# Matching a nanobody to a polar site on penicillinase repressor

Binding a surface rich in charges and hydroxyl groups means displacing water and making up for the hydrogen bonds it supplied. This site on the penicillinase repressor from Cellvibrionales posed that problem with helices bearing threonine, lysine and arginine, beside a loop containing aspartate and tryptophan. All structures and binding effects described here were predicted by computation, and none was measured.

Target sequence: MANTKLPELSKAEFSLLHVLWKKQPLSVREIHERLDNDWAYTTTKTVLDRLVSKNMLHREAMHGVNVYRPAIGRAAGLAHWVRFIADKVFELEPAEVVNLFAKRKTYNDEEIAELRALLAEDEKSRKE

Starting nanobody: QVQLVESGGGLVQPGGRLRLSCAASGFTFGIDLMQWYRQSPGTERELVAAIDIGDGSTDYGDSVKGRFTISRDNAKTTVYLEMNSLKPEDTATYYCSALINNREYWGRGTQVTVSS

Co-folded model of the target and the binder:
């Protein structure tokens, strides 16, 4: 069954996913070193394991070390923030924001389609 | 300005109990995570307990599992550490930390001393 609910991600959670969307799989230490923040190592580990328990990451052992991979795509992770930007800027609809991402070629066609689908489902839910 | 204030430390006999509190204030964003760390002189800080402020899930360091419990208040601005069956090895300065808007903040610490 498809999960149609828009993911709720904190800024911290998004930051970790962002690292992993660029390079995967990574260990806790590799992720921690790639973050540009002031977290303790164990804070990074705690948030990663919380994302595993939320089904946002997969964790597996590789050569005796736990490594992490995203369980959700960039489109799903971005959908919350696209809605926020569109709502905050009255001149733009979610579709217009998505079109800007599509023009930049940072995301492939499949990711853009998924983002549009997720935002369409979110719009239905917001209407009750 | 974000502030974290720990309280509840003190001197207790082995086998005793204490309850630590950490109150957060001065934040404009929701708290993601709150943690307790401890440190003895000459050692590195070690994680004691963590609580996800949103859903209340918890995690513990191996040396305190079954003896310590972390919890949060209804307003989600204060966390507690219930410390039971205290041992001399638990003697340390206990620090609170909070993850808010992708930044980690630390309190000044509260001393716990377990000695007969």
């Amino acid at each position: 069954m498809a999960n149609t609910k828009l993911p709720e991600l904190s800024k911290a959670e998004f930051s970790l996913l962002h690292v992993l969307w660029k390079k995967q799989p990574l260990s806790v230490r590799e992720i921690h070193e790639r973050l540009d923040n002031d977290w303790a190592y164990t804070t990074t580990k705690t948030v990663l394991d919380r994302l595993v328990s939320k089904n946002m990451l997969h964790r597996e052992a590789m050569h005796g070390v736990n490594v992490y991979r995203p369980a959700i795509g960039r489109a799903a992770g971005l959908a919350h923030w696209v809605r926020f930007i569109a709502d905050k800027v009255f001149e733009l609809e979610p579709a217009e924001v998505v079109n800007l991402f599509a023009k930049r070629k940072t995301y492939n066609d499949e990711e853009i389609a998924e983002l549009r689908a997720l935002l369409a489902e979110d719009e239905k839910s917001r209407k009750e | 300005q974000v502030q974290l204030v720990e309280s509840g430390g003190g001197l207790v006999q082995p086998g005793g109990r204490l309850r630590l509190s950490c109150a957060a204030s001065g934040f404009t964003f929701g708290i993601d995570l709150m943690q307790w760390y401890r440190q003895s002189p000459g050692t590195e800080r070690e994680l004691v307990a963590a609580i996800d402020i949103g859903d209340g899930s918890t995690d513990y360091g191996d040396s305190v599992k079954g003896r310590f419990t972390i919890s949060r208040d209804n307003a989600k601005t204060t966390v507690y550490l219930e410390m039971n069956s205290l041992k001399p090895e638990d003697t340390a300065t206990y620090y609170c930390s909070a993850l808010i808007n992708n930044r980690e903040y630390w309190g000044r610490g509260t001393q716990v001393t377990v000695s007969s």

Numbering is sequential along each chain, with no antibody scheme applied. Each trial mutated the incumbent, the best binder so far, and was compared with it.

## 1. E104->L

E104, in the binder's CDR3, hydrogen-bonded to target T43 and the backbone of target A40, made a backbone hydrogen bond with target D38, and rested against target W39 and T43. With leucine there, computed binding went down. Only packing against target T43 remained, suggesting that a nonpolar side chain could not make up for the lost hydrogen bonds.

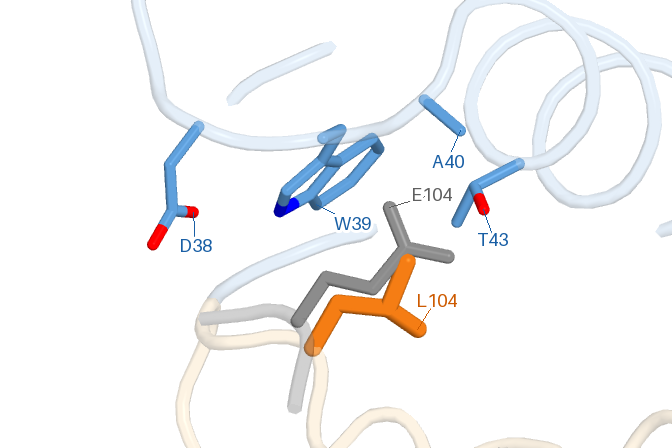
E104->L is shown with the old side chain in gray, the new one in orange, and target D38, W39, A40 and T43 in blue. Each close-up shows one of several predicted models, with close polar atoms joined by dashes; a bond that most other predictions lack is treated as absent in the text.

## 2. E104->K

Lysine replaced the same glutamate, reversing the charge beside target A40 and T43. The mutation was computed to be strongly unfavorable. No reliable bound arrangement emerged, but lysine's inability to accept hydrogen bonds was a plausible cause.

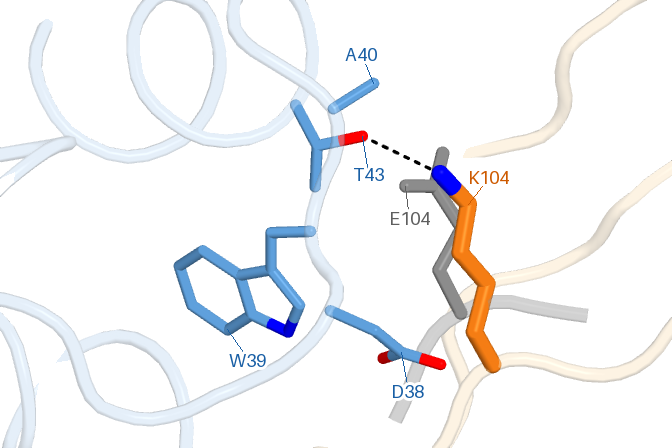
E104->K is shown with target D38, W39, A40 and T43.

## 3. D52->E + E104->T

This trial lengthened CDR2's D52, which formed a salt bridge with target R50 near target E13, and shortened E104 at the target's D38 to A40 loop. The pair underperformed badly in silico. The complex could not be modelled with confidence, and neither mutation could be singled out.

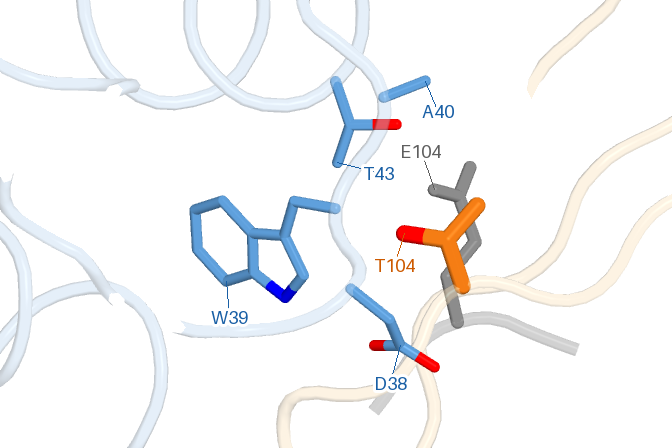
E104->T appears beside target D38, W39, A40 and T43.

## 4. S57->G

S57 in CDR2 hydrogen-bonded to target R50. With glycine in its place, computed binding went up, and this design became the incumbent. G57 only grazed R50, while binder W106 gained packing against target A40. Glycine's small size and backbone freedom may have let the binder settle more comfortably, outweighing the lost bond.

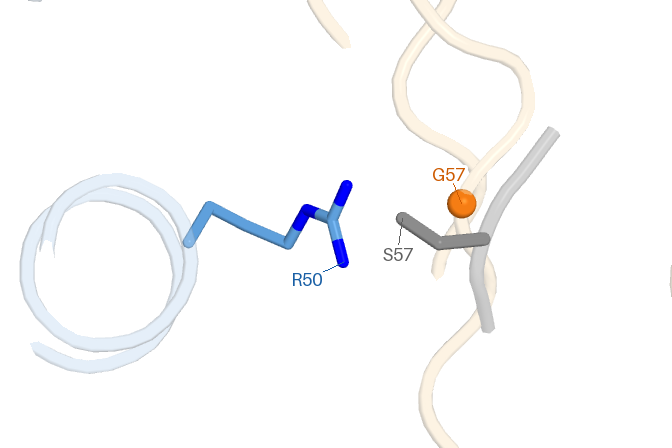
S57->G is shown next to target R50.

## 5. D55->Y + N102->L

In the incumbent, CDR2's D55 formed a salt bridge with target R50. CDR3's N102 lay against target K11, hydrogen-bonded to target S15 and made a backbone hydrogen bond with target W39. Replacing them with tyrosine and leucine sent computed binding sharply down.

Y55 leaned on target K54, and binder D52 lost a salt bridge to that lysine. L102 touched target K11 and A12 and kept the backbone bond, while binder D32 gained a hydrogen bond to target S10. These contacts apparently did not repay the lost salt bridges and S15 bond, though each mutation's share was unknown.

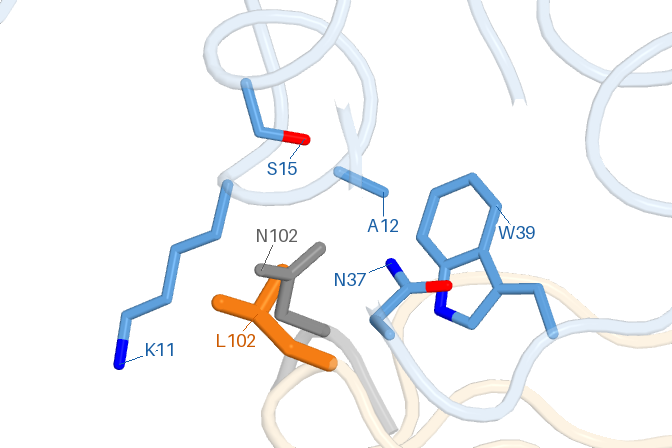
N102->L is shown among target K11, A12, S15, N37 and W39.

## 6. D52->L

Binder D52 paired with target R50 and K54, although it also sat near the like charge of target E13. Leucine here was computed to be highly unfavorable. It still lay against R50, and binder N102 gained a hydrogen bond to the backbone of target A12, but the salt bridges were gone. Their attraction probably mattered more than any repulsion from E13.

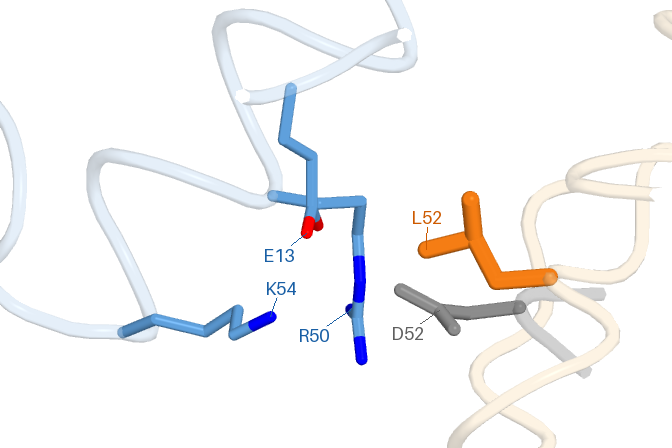
D52->L appears with target E13, R50 and K54.

## 7. L99->K

L99 in CDR3 nestled against target A12 and W39. The lysine variant underperformed by a wide margin in silico. Its placement on the target was uncertain, but burying a charge in this nonpolar patch was a likely penalty.

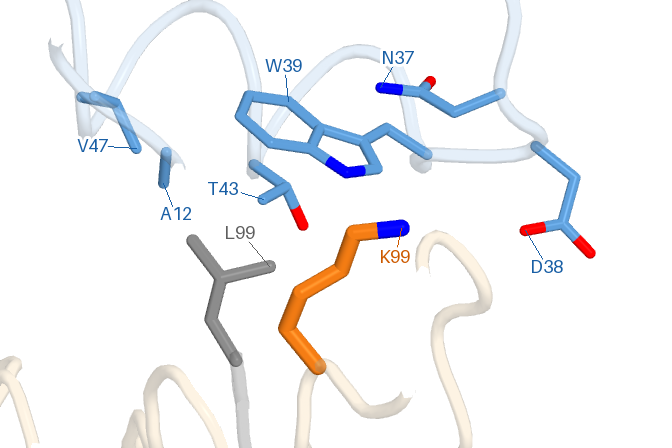
L99->K is shown with target residues including A12, W39, T43 and V47.

## 8. G57->D

Aspartate replaced the CDR2 glycine that skimmed target R50. Computed binding went down steeply. D57 formed a salt bridge with R50, yet binder W106 lost its contact with target A40. As with serine, a side chain here may have restricted how the binder sat, a cost that even a complementary charge did not offset.

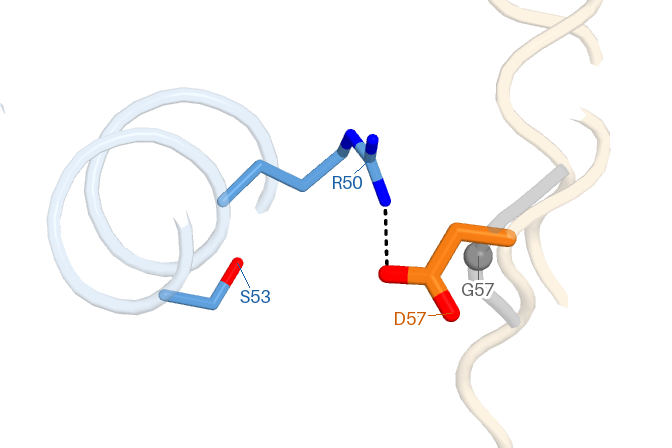
G57->D is drawn beside target R50 and S53.

## 9. D32->L + L33->M

In CDR1, D32 lightly brushed target S10 and A12, and L33 rested on target T46. Mutating them to leucine and methionine was computed to be unfavorable. L32 reached target E13 and V47, and M33 spread over target T46, V47 and R50. Binder L99 shifted from target A12 to T43, binder N102 picked up A12, and binder W106 left target A40. The broader CDR1 packing may have disturbed the fit elsewhere.

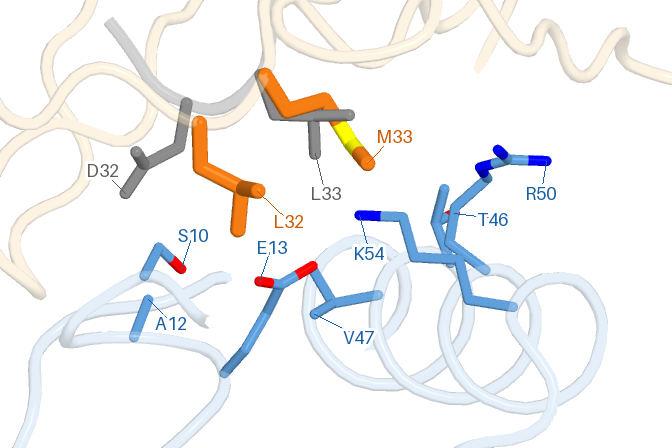
D32->L + L33->M is shown with target residues including S10, A12, E13, T46, V47 and R50.

## 10. D55->E + N102->Y

Larger side chains replaced binder D55, the partner of target R50, and binder N102, the partner of target K11, S15 and W39. In silico, the design greatly underperformed the incumbent.

E55 kept the salt bridge and touched target K54. Y102 covered target K11, S15, N37 and W39, keeping the backbone bond but hydrogen-bonding to N37 instead of S15. Binder W106 lost target A40. As in trial 5, losing the S15 bond may have hurt, but both trials also changed position 55.

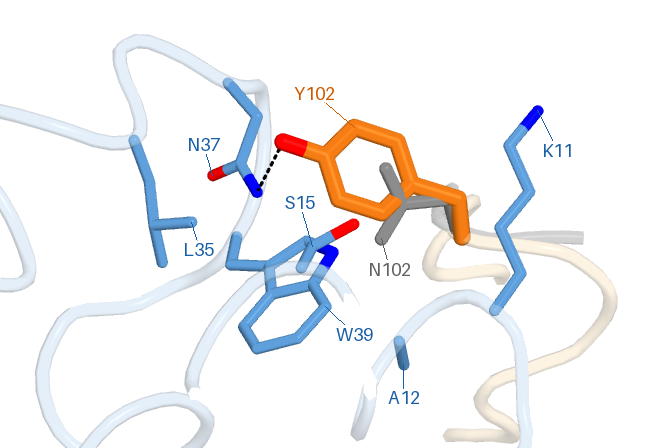
N102->Y appears amid target K11, A12, S15, L35, N37 and W39.

## 11. L33->S

The CDR1 leucine lying on target T46 became a small, polar serine. Computed binding went far down. With no dependable model of the complex, the loss of nonpolar cover over T46 was only a tentative explanation.

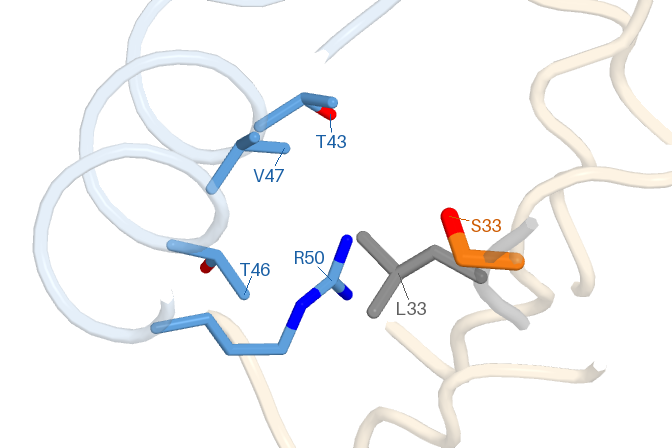
L33->S is shown near target T43, T46, V47 and R50.

## 12. A50->I + D55->N

This CDR2 pair enlarged A50, which scarcely reached target T46, and neutralized D55, which bridged to target R50. The combination underperformed in silico. I50 packed against T46 and binder D32 bonded to target S10, but N55 had no lasting contact. Binder L99 lost target A12, and binder E104 lost its backbone bond with target D38. The missing charge or the added bulk could have been responsible.

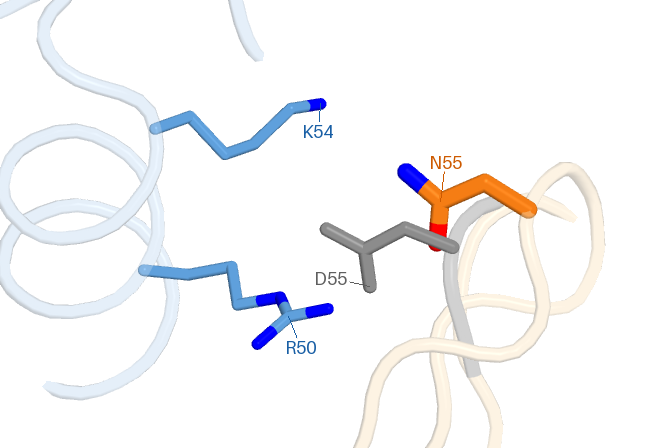
D55->N is drawn with target R50 and K54.

## 13. L99->I + R103->Y

In CDR3, L99 contacted target A12 and W39, while R103 formed a salt bridge with target D38. Isoleucine and tyrosine left computed binding essentially unchanged, and the incumbent stayed. I99 lay against target W39 and T43, and Y103 made only glancing contact with target D38 and W39. Binder D32 gained a bond to target S10, while binder W106 lost target A40. The salt bridge seemed dispensable, at least in this combination.

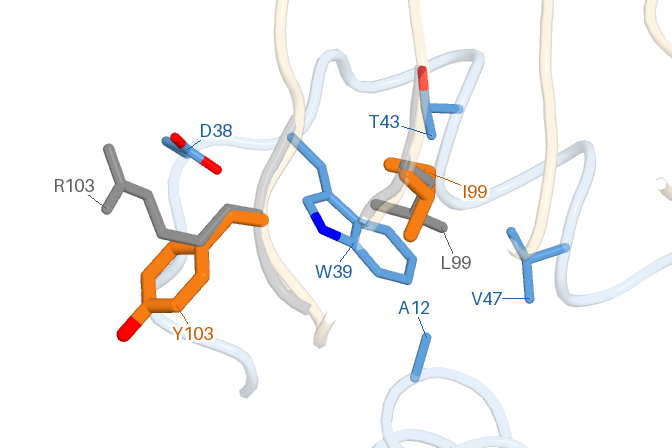
L99->I + R103->Y is shown with target A12, D38, W39, T43 and V47.

## 14. I31->L + E104->Q

CDR1's I31 had no persistent target contact, whereas binder E104 engaged target D38, W39, A40 and T43. The variant with leucine and glutamine outperformed the incumbent in silico and replaced it. L31 also stayed clear of the target, and Q104 kept all of glutamate's interactions, so the contacts did not explain the gain. A neutral amide may have been cheaper to bury near acidic target D38, but neither mutation was tested alone.

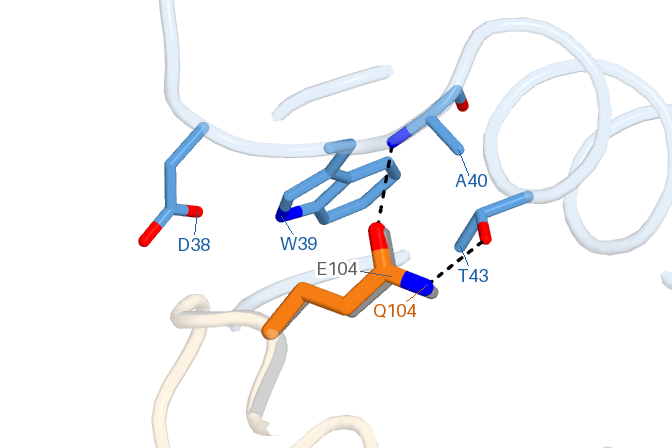
E104->Q appears alongside target D38, W39, A40 and T43.

## 15. G57->P

Proline replaced binder G57, at the fringe of target R50. The change was computed to be unfavorable. P57 made no stable contact. Binder D32 gained a salt bridge with target R50, but binder D52 lost its proximity to target E13 and its bridge to target K54, and binder Q35 stopped packing against target T43. Proline's rigidity plausibly shifted the interface, consistent with a preference for flexibility here.

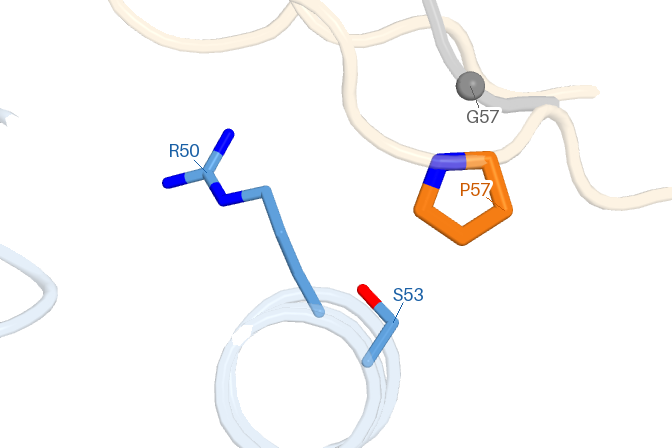
G57->P is shown near target R50 and S53.

## The final design and what the target wanted

The best design came from trial 14 and carried I31->L + S57->G + E104->Q. It far outperformed the starting nanobody in silico, although its interface was predicted with only moderate confidence.

Final nanobody: QVQLVESGGGLVQPGGRLRLSCAASGFTFGLDLMQWYRQSPGTERELVAAIDIGDGGTDYGDSVKGRFTISRDNAKTTVYLEMNSLKPEDTATYYCSALINNRQYWGRGTQVTVSS

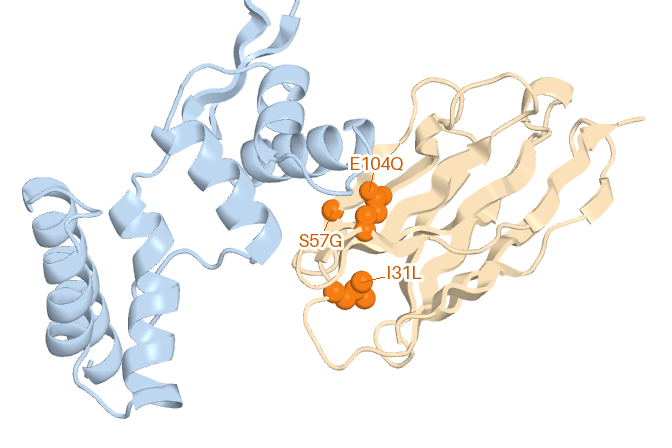
The final complex is shown with the target in pale blue, the binder in pale orange, and the side chains that differ from the start as orange spheres.

In CDR3, the predictions favored a long hydrogen-bonding side chain at binder position 104, glutamine in the best design, facing target D38 to A40 and T43. They favored nonpolar residues at binder positions 33 and 99, against target T46 and W39 respectively. In CDR2, they favored aspartate at 52 for target R50 and K54, and glycine at 57. Support for keeping binder D55 and N102 came only from paired mutations. Framework Q35, Y37 and L47 contacted the patch around target T42 and T43 but were never varied.

The changes to avoid, by these predictions, were leucine or lysine at binder position 104, lysine at 99, serine at 33, leucine at 52, and aspartate or proline at 57. Extra packing or a new salt bridge did not raise computed binding when it came at the expense of the existing fit.